# Mutating a minibinder against the erythroferrone C1q domain

Target, the C1q domain of human erythroferrone: APRVEAAFLCRLRRDALVERRALHELGVYYLPDAEGAFRRGPGLNLTSGQYRAPVAGFYALAATLHVALGEPPRRGPPRPRDHLRLLICIQSRCQRNASLEAIMGLESSSELFTISVNGVLYLQMGQWTSVFLDNASGCSLTVRSGSHFSAVLLGV

Starting binder: QYNAAARLLALVEAHARSNPSDEEQERFEEAVLEVLLDMLDEEDRAIDRYARRGGRRNARLYARAQRRQIGRQRARFMVQLRQIRRRQRR

Folding the sequences together gives this model.
Amino acid sequence: APRVEAAFLCRLRRDALVERRALHELGVYYLPDAEGAFRRGPGLNLTSGQYRAPVAGFYALAATLHVALGEPPRRGPPRPRDHLRLLICIQSRCQRNASLEAIMGLESSSELFTISVNGVLYLQMGQWTSVFLDNASGCSLTVRSGSHFSAVLLGV
Amino acid sequence: QYNAAARLLALVEAHARSNPSDEEQERFEEAVLEVLLDMLDEEDRAIDRYARRGGRRNARLYARAQRRQIGRQRARFMVQLRQIRRRQRR
């Protein structure tokens, strides 16, 4: 029987600013020729950053963000419990049963670092996923262009 | 550490037939899951390396939670992988 191809890897086109204490849905991706980006099958909206599942099934989803911390409002060590959450959420619902999540504690830093999330979600036909960054810190941060979002349909 | 995008692209390009056999589909799914498991293992090692550096109280605080989440995702990938391998043996 014919199989539906459903796979992509897209990259963030421009740096995105995420303000302190803010949850931000990432969007505006592109498919650069030379950077391992690709798209097979329908469903990926590059502008919104939302991927709509063309068929029901188990999808392997991943995101990798390259993040630069902005200057904090006061200099010194980060506040206790400052952290980031990187999420892939079904239809903007970021609860545990509707999302994949990675958490990273933040230190005082002006450095570029990387956070990734990787897992499986079952998606109904027409449900979409998108990437969120929850900046639970007192610093603004920048998600750098070239960060990526990917999915592959495994099966039903 | 890096190559997951290239590995996934290579797998998708090789799988680009319009009508793969069931065996070809299973090999594809297996190979994709192995890339994803490798990514989780590298993420786990990276968390450990980051949390072991001195002065990283917040990193250590959240490392346990993140490693727990990685473990849950790893288990879910392993369930899928075992199901594929069981079918292949038939």
């Amino acid at each position: 029987a014919p199989r539906v191809e459903a796979a992509f890897l897209c990259r963030l086109r421009r740096d995105a600013l995420v303000e302190r204490r803010a949850l931000h849905e990432l969007g505006v991706y592109y498919l650069p020729d030379a950077e391992g980006a690709f798209r097979r099958g329908p469903g990926l909206n590059l502008t919104s950053g939302q991927y709509r599942a063309p068929v029901a099934g188990f999808y392997a989803l991943a995101a990798t963000l390259h993040v630069a911390l902005g200057e904090p409002p006061r200099r010194g060590p980060p506040r206790p419990r400052d952290h980031l959450r990187l999420l892939i959420c079904i239809q903007s619902r970021c609860q545990r049963n509707a999302s994949l999540e990675a958490i990273m504690g933040l230190e005082s830093s002006s450095e570029l670092f990387t956070i990734s999330v990787n897992g499986v979600l079952y998606l109904q036909m027409g449900q979409w996923t998108s990437v969120f960054l929850d900046n639970a810190s007192g610093c603004s941060l920048t998600v750098r262009s070239g960060s990526h979002f990917s999915a592959v349909l495994l099966g039903v | 550490q890096y190559n997951a995008a290239a590995r996934l692209l290579a797998l998708v390009e090789a799988h680009a037939r319009s009508n793969p056999s069931d065996e070809e589909q299973e090999r594809f799914e297996e190979a994709v899951l192995e890339v994803l498991l490798d990514m989780l293992d590298e993420e786990d090692r990276a968390i450990d390396r980051y949390a072991r550096r001195g002065g990283r109280r917040n990193a250590r605080l959240y490392a346990r939670a993140q490693r727990r989440q990685i473990g849950r995702q790893r288990a879910r990938f392993m369930v899928q992988l075992r199901q594929i391998r069981r079918r292949q043996r038939r």

All structures and effects on binding were computed, not measured.

## Trial 1

Ala16Gly and Glu43Gln changed two peripheral binder residues: loop residue Ala16 grazed target Arg40, and Glu43 in helix 2 grazed target Ala102 and Ser116. The predicted effect was strongly negative. No reliable binding mode emerged, and such faint original contacts did not explain the loss.

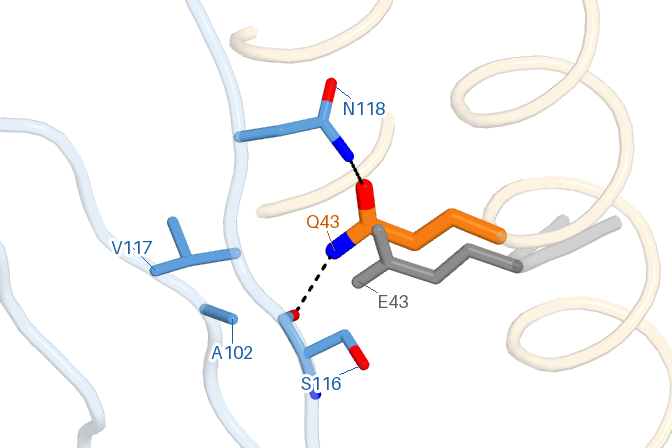
Glu43Gln near target Ala102, Ser116 and Asn118, with the old side chain gray, the new one orange and target residues blue. Only one of the repeated predictions is pictured each time, with dashes for its possible hydrogen bonds; the discussion ignores those that don't recur across predictions.

## Trial 2

Asp38Arg in helix 2 accompanied Gln66Leu and Gln69Phe in helix 3. Asp38 had no stable contact, whereas Gln66 hydrogen-bonded to the backbone of target Ile103 and Gln69 to target Glu101. The calculation strongly disfavored the set and could not place the binder with confidence. Neither leucine nor phenylalanine can make those side-chain hydrogen bonds, a plausible cause.

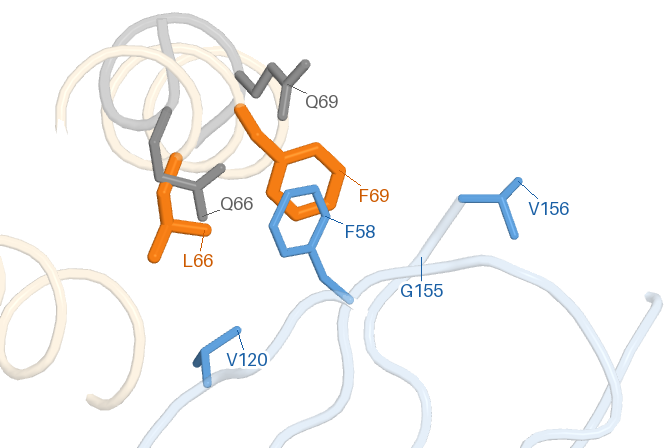
Gln66Leu and Gln69Phe with target Phe58, Val120, Gly155 and Val156, the parent overlaid on the new pose.

## Trial 3

Gln66Leu and Gln69Phe were next combined with Asn58Asp. Asn58, in helix 3, had hydrogen-bonded to the target backbone at Arg79, Arg81 and Leu106. Binding was predicted to weaken greatly, and the complex was poorly defined. All three mutations removed side-chain hydrogen-bond donors, which may have loosened helix 3 from the target.

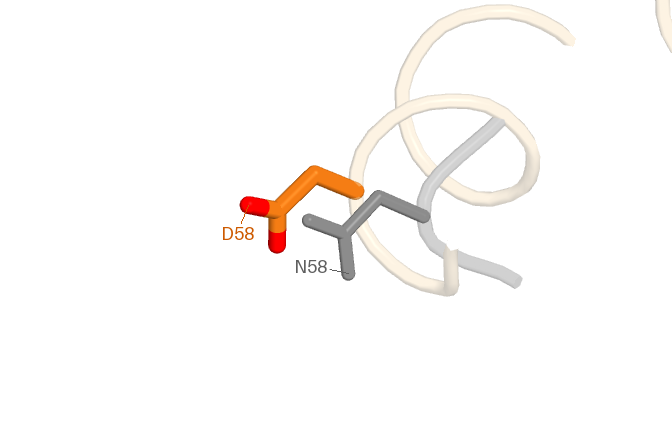
Asn58Asp, with the parent overlaid on the new pose and no target residue near enough to draw.

## Trial 4

Leu9Val shortened a helix 1 residue resting on target Phe38. Tyr62Glu replaced a helix 3 ring that lay against target Arg81, His83, Ile103 and Gly105 and hydrogen-bonded to the first two. The pair had a large negative predicted effect. No dependable pose was found, perhaps because two separate patches lost packing at once.

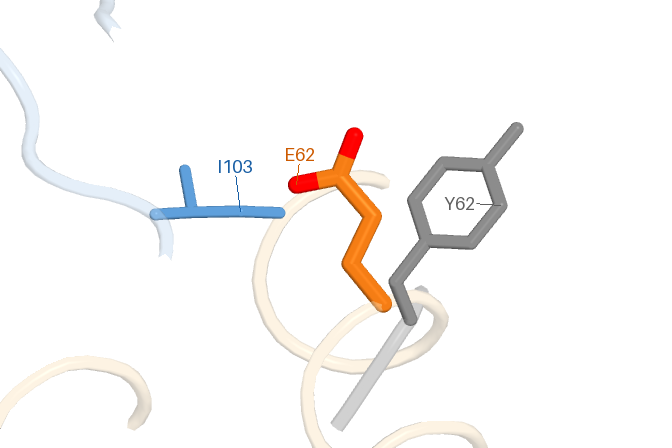
Tyr62Glu beside target Ile103, with the parent superimposed on the new pose.

## Trial 5

Tyr62Glu was combined with Leu36His in helix 2 and Gln80Leu in helix 3. Leu36 had rested on target Asn118, while Gln80 only brushed target Phe58. The set was predicted to strengthen binding and became the parent.

In a shifted pose, His36 contacted target Ala60 and Leu61 and hydrogen-bonded to target Asn118 through both side chain and backbone. Leu80 met the hydrophobic target residues Phe58 and Val120. These matches, one polar and one nonpolar, probably outweighed the losses: Glu62 kept only faint contacts, and binder Asn58 lost its hydrogen bonds to target Arg79 and Arg81.

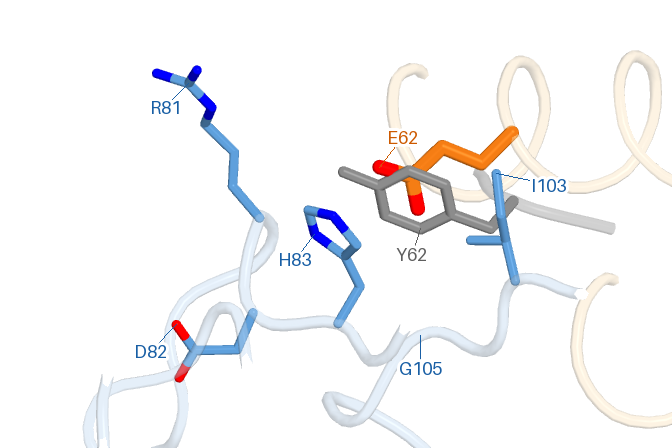
Tyr62Glu with target Arg81, His83, Ile103 and Gly105.

## Trial 6

His36Leu reverted the residue bonded to target Asn118. It came with Asp48Glu, at a helix 2 position without lasting contacts, and Gln69Lys, where glutamine now only skimmed target Glu101. The calculation heavily disfavored this variant and left its placement uncertain. Losing the histidine's hydrogen bond was a likely contributor, though it was not tested alone.

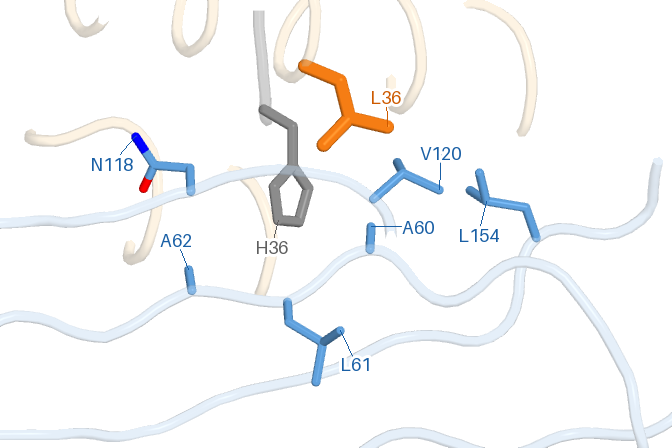
His36Leu among target Ala60, Leu61, Ala62 and Asn118.

## Trial 7

Met39Trp and Leu40Val altered neighboring helix 2 residues that both lay against target Asn118. They were predicted to weaken binding sharply. The binder adopted a different pose, with Trp39 across target Ser116, Val117 and Asn118 and Val40 out of steady contact. The bulky indole may not have fitted the parent's arrangement, and valine may have been too short.

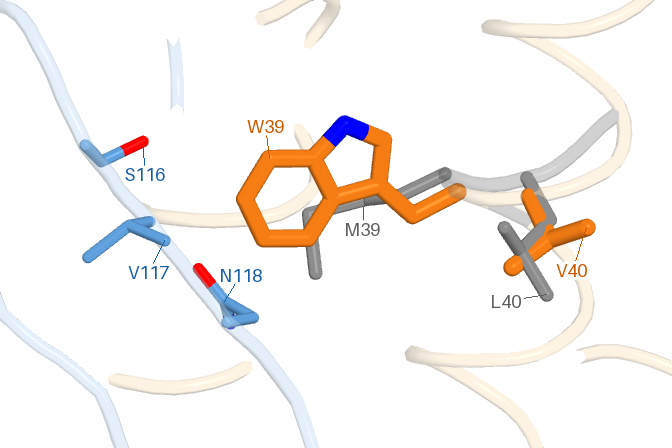
Met39Trp and Leu40Val at target Ser116, Val117 and Asn118, with the parent overlaid on the new pose.

## Trial 8

Ala5Trp in helix 1 joined Phe28Leu and His36Tyr in helix 2. Ala5 had touched target Leu9, Phe28 had covered target Val4 and Val152, and His36 had bonded to target Asn118. The predicted effect was very negative, with no credible docking arrangement. Crowding by the larger rings at binder positions 5 and 36, or reduced packing at 28, could have been responsible.

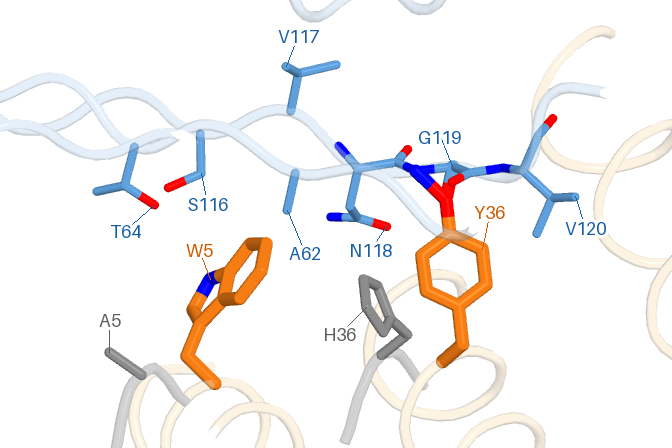
His36Tyr and Ala5Trp with target Ala62, Thr64 and Ser116 through Val120.

## Trial 9

Leu8Ser, Pro20Tyr and Glu43Tyr changed residues in helix 1, a loop and helix 2 that contacted target Phe38, Arg3 and Ser116, respectively. The combination was strongly disfavored by the calculation. Its pose was too uncertain to interpret, although serine would offer an aromatic ring much less nonpolar surface than leucine did.

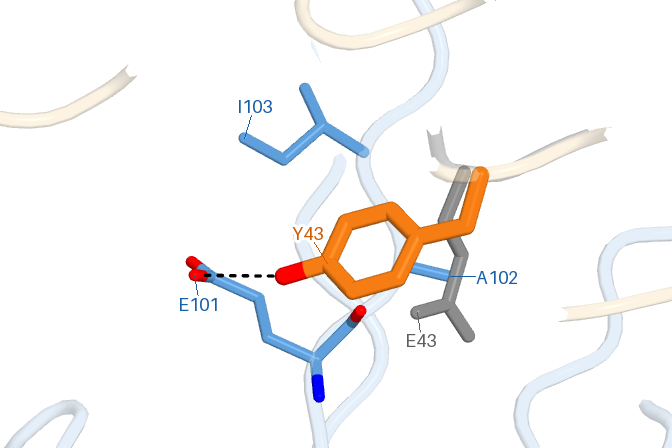
Glu43Tyr near target Glu101, Ala102 and Ile103, with the parent superimposed on the new pose.

## Trial 10

Leu9Val was paired with Ala46Glu in helix 2. Binder Leu9 had contacted target Gly36 and Phe38, while Ala46 had no regular partner. The predicted effect was positive, and both mutations were carried forward.

Val9 kept the same partners, and Glu46 stayed off the target. Elsewhere, binder Phe77 gained contact with target Asn118, and binder Val32 lost target Leu154. These small changes did not clearly explain the gain.

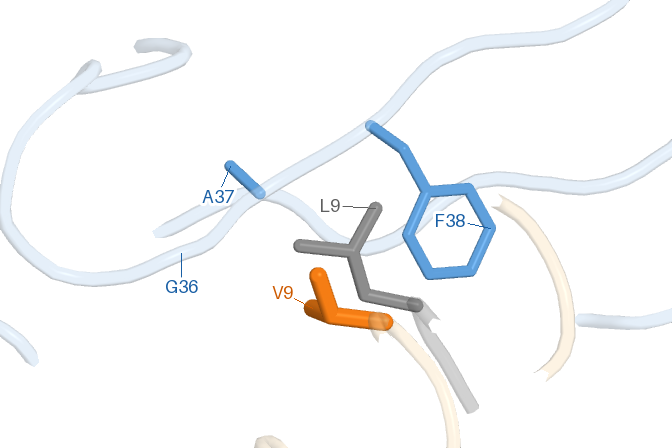
Leu9Val against target Gly36, Ala37 and Phe38.

## Trial 11

Leu33Tyr enlarged a helix 2 residue lying on target Leu154. Gln66Leu replaced the amide that touched target Ala102 and bonded to the backbone of target Ile103. Much weaker binding was predicted.

Tyr33 kept its partner, but Leu66 lay against target Glu101 and Ile103 without a hydrogen bond. The pose shifted, separating binder Leu8 and Val9 from target Phe38. The missing bond may have helped hold the binder in register.

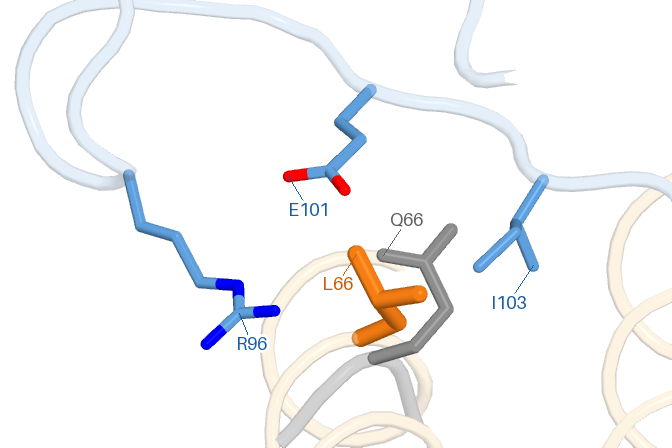
Gln66Leu with target Arg96, Glu101 and Ile103, the parent overlaid on the new pose.

## Trial 12

Asn58Glu and Gln83Leu lay toward opposite ends of helix 3, where Asn58 contacted target Pro80 and Gln83 brushed target Val156. Predicted binding was essentially unchanged, so the parent was retained. Glu58 still met target Pro80, and Leu83 found no stable partner. A new salt bridge from binder Arg17 to target Glu5 may have offset the separation of binder Leu80 from target Phe58.

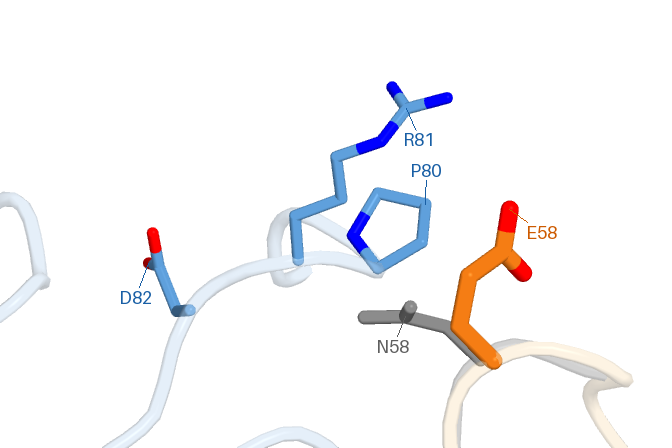
Asn58Glu beside target Pro80, Arg81 and Asp82.

## Trial 13

Val9Leu restored leucine at the contact with target Gly36 and Phe38, while Gln66Leu again replaced the hydrogen-bond partner of target Ile103. The calculation disfavored the pair by a wide margin.

Binder Leu9 touched the target's Leu9 and Phe38, and Leu66 made only packing contacts. The pose slid again, taking binder Leu8 and Val12 off target Phe38. The resemblance to trial 11 pointed to Gln66Leu, without isolating it.

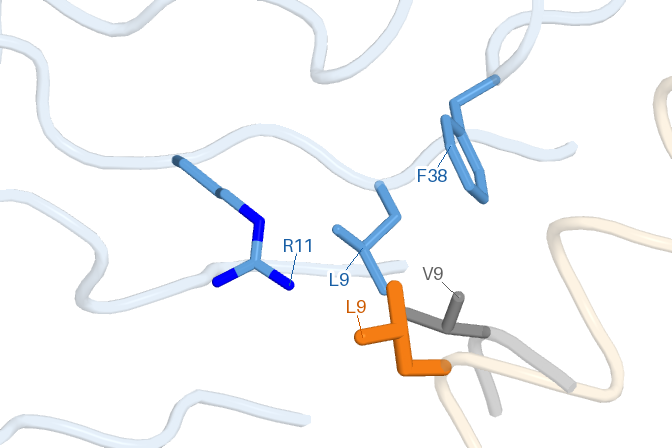
Val9Leu near target Leu9, Arg11 and Phe38, with the parent overlaid on the new pose.

## Trial 14

Val12Leu in helix 1 accompanied Ala16Gly and Glu43Gln. Val12 had contacted target Phe38 and Arg40, Ala16 had grazed that arginine, and Glu43 had rested on target Ser116. The predicted effect was about neutral, and the parent stayed.

Leu12 met target Leu9 and Phe38, the Gly16 backbone bonded to target Arg40, and Gln43 bonded to target Asn118. Binder Leu8 and Val9 left target Phe38, possibly cancelling those gains. The mutations from trial 1 were therefore tolerated in this different sequence context.

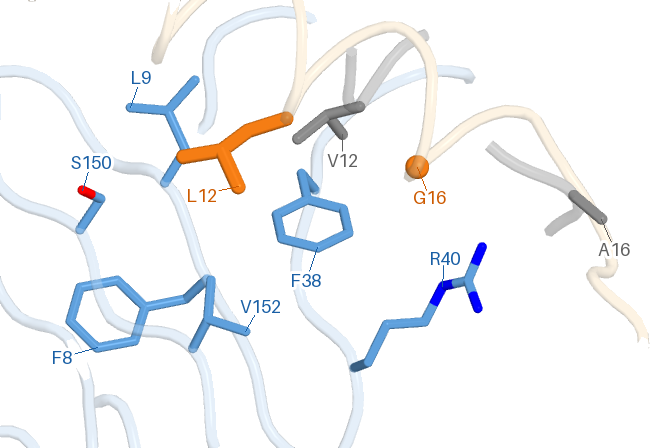
Val12Leu and Ala16Gly with target Leu9, Phe38 and Arg40, the parent superimposed on the new pose.

## Trial 15

Met39Leu, Gln69His and Arg87Val were made together. Met39 had contacted target Ala62 and Asn118, Gln69 had bonded to target Glu101, and Arg87, late in helix 3, had skimmed target Gly155 and Val156. The set was predicted to weaken binding.

Leu39 retained only target Asn118, and Val87 had no steady contact. His69 lay against target Leu100 and Glu101, bonding to the latter's backbone. The shorter reach at binder positions 39 and 87 may have cost more than histidine supplied.

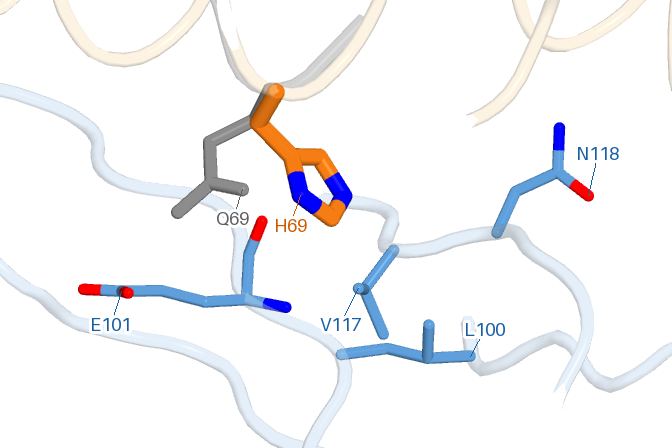
Gln69His with target Leu100, Glu101, Val117 and Asn118.

## Trial 16

Glu62Ile and Arg76Lys changed helix 3, where Glu62 touched target Ile103 and Arg76 only just reached target Phe58 and Val120. The calculation slightly favored the pair, and this design became the parent.

Ile62 spread across target Ile103, Met104 and Gly105, a largely nonpolar stretch that probably suited it better than a carboxylate. Lys76 settled on target Val120 as binder Phe77 lost that contact. Either mutation could have provided the small gain.

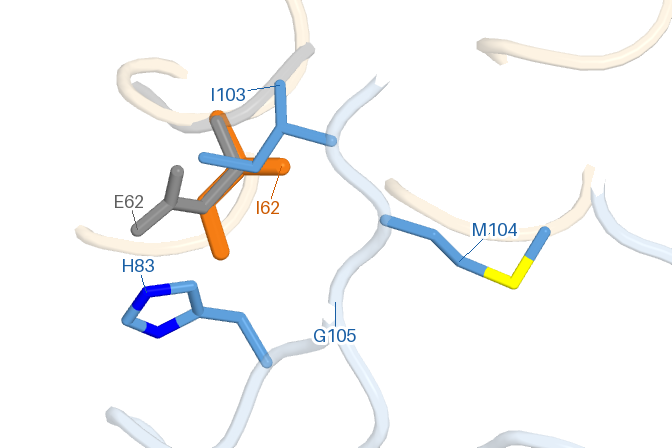
Glu62Ile beside target His83, Ile103, Met104 and Gly105.

## Trial 17

His15Asn changed a loop residue grazing target Arg40, Gln25Trp a helix 2 residue on target Arg3, and Lys76Leu the contact with target Val120. A large negative effect was predicted.

The Asn15 backbone bonded to target Arg40 and Trp25 covered target Arg3 and Glu5, but Leu76 had no stable contact, and binder Glu29 left target Leu154. Those losses may have mattered, though the contacts did not explain the size of the drop.

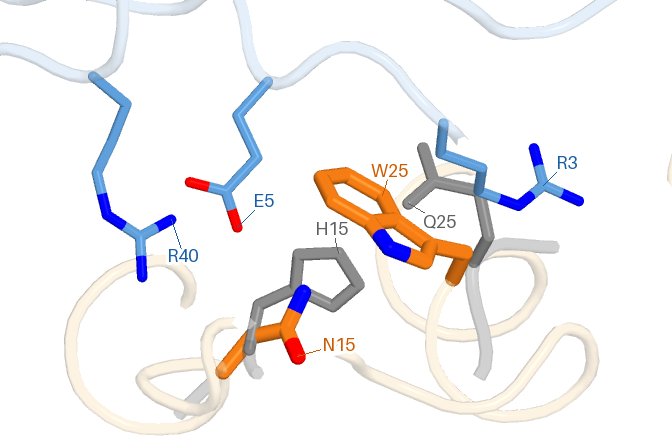
Gln25Trp and His15Asn with target Arg3, Glu5 and Arg40.

## Trial 18

Glu23Ala removed a helix 2 charge with no regular target partner, and Gln69His replaced the amide bonded to target Glu101. The calculation showed no clear preference, and the parent was kept. Ala23 remained out of contact, while His69 touched target Glu101 without a hydrogen bond, suggesting that this bond was dispensable.

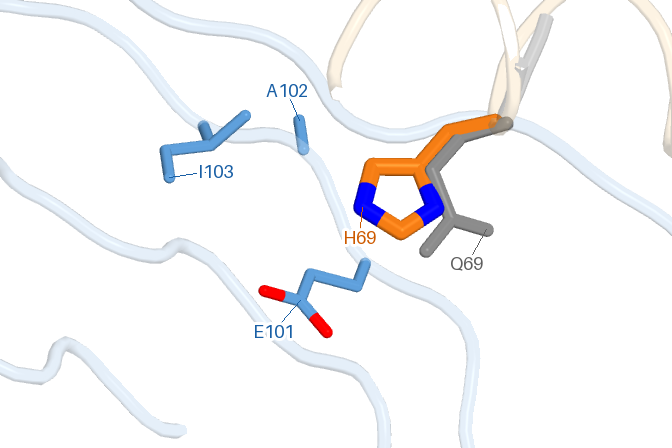
Gln69His near target Glu101, Ala102 and Ile103.

## Final design

The best design overall came from trial 16: QYNAAARLVALVEAHARSNPSDEEQERFEEAVLEVHLDMLDEEDREIDRYARRGGRRNARLIARAQRRQIGRQRAKFMVLLRQIRRRQRR

It differed from the start by Leu9Val, Leu36His, Ala46Glu, Tyr62Ile (by way of glutamate), Arg76Lys and Gln80Leu. It was predicted to bind far better, with a confidently modelled interface.

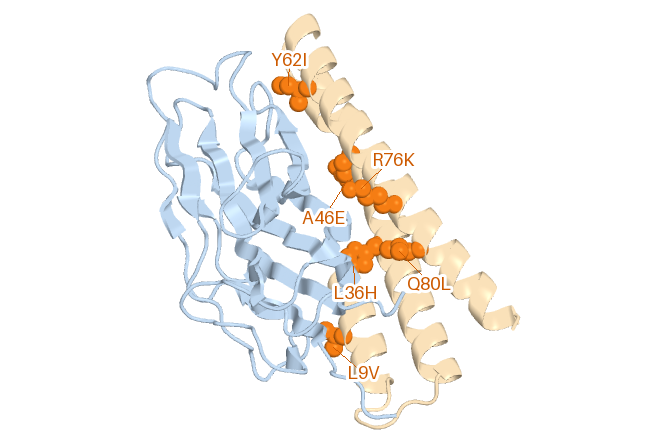
The final complex, with the target pale blue, the binder pale orange and side chains changed from the start as orange spheres.

## What the target wants from a binder

The predictions favored polar side chains that hydrogen-bonded to the target's strands: binder His36 to target Asn118, and binder Gln66 to the backbone of target Ile103. Every variant replacing either fared far worse, although each carried other mutations. Binder Gln73, never varied, similarly bonded to the backbone of target Val120.

Around these bonds, the favored designs used nonpolar packing. Binder Leu8, Val9 and Val12 covered target Phe38; binder Phe28, Val32 and Leu33 covered target Val152 and Leu154; and binder Met39, Leu40 and Phe77 surrounded target Asn118. Aliphatic side chains also appeared to suit binder position 62, on target Ile103 and Met104, and position 80, on target Phe58 and Val120.

The calculations argued against combinations with leucine at binder position 66, leucine or tyrosine at 36, tryptophan at 39, or serine at 8. They tolerated glutamate at 58 and, in one pairing, histidine at 69. New contacts alone did not ensure a predicted gain, and the same mutation could fare differently with different companions.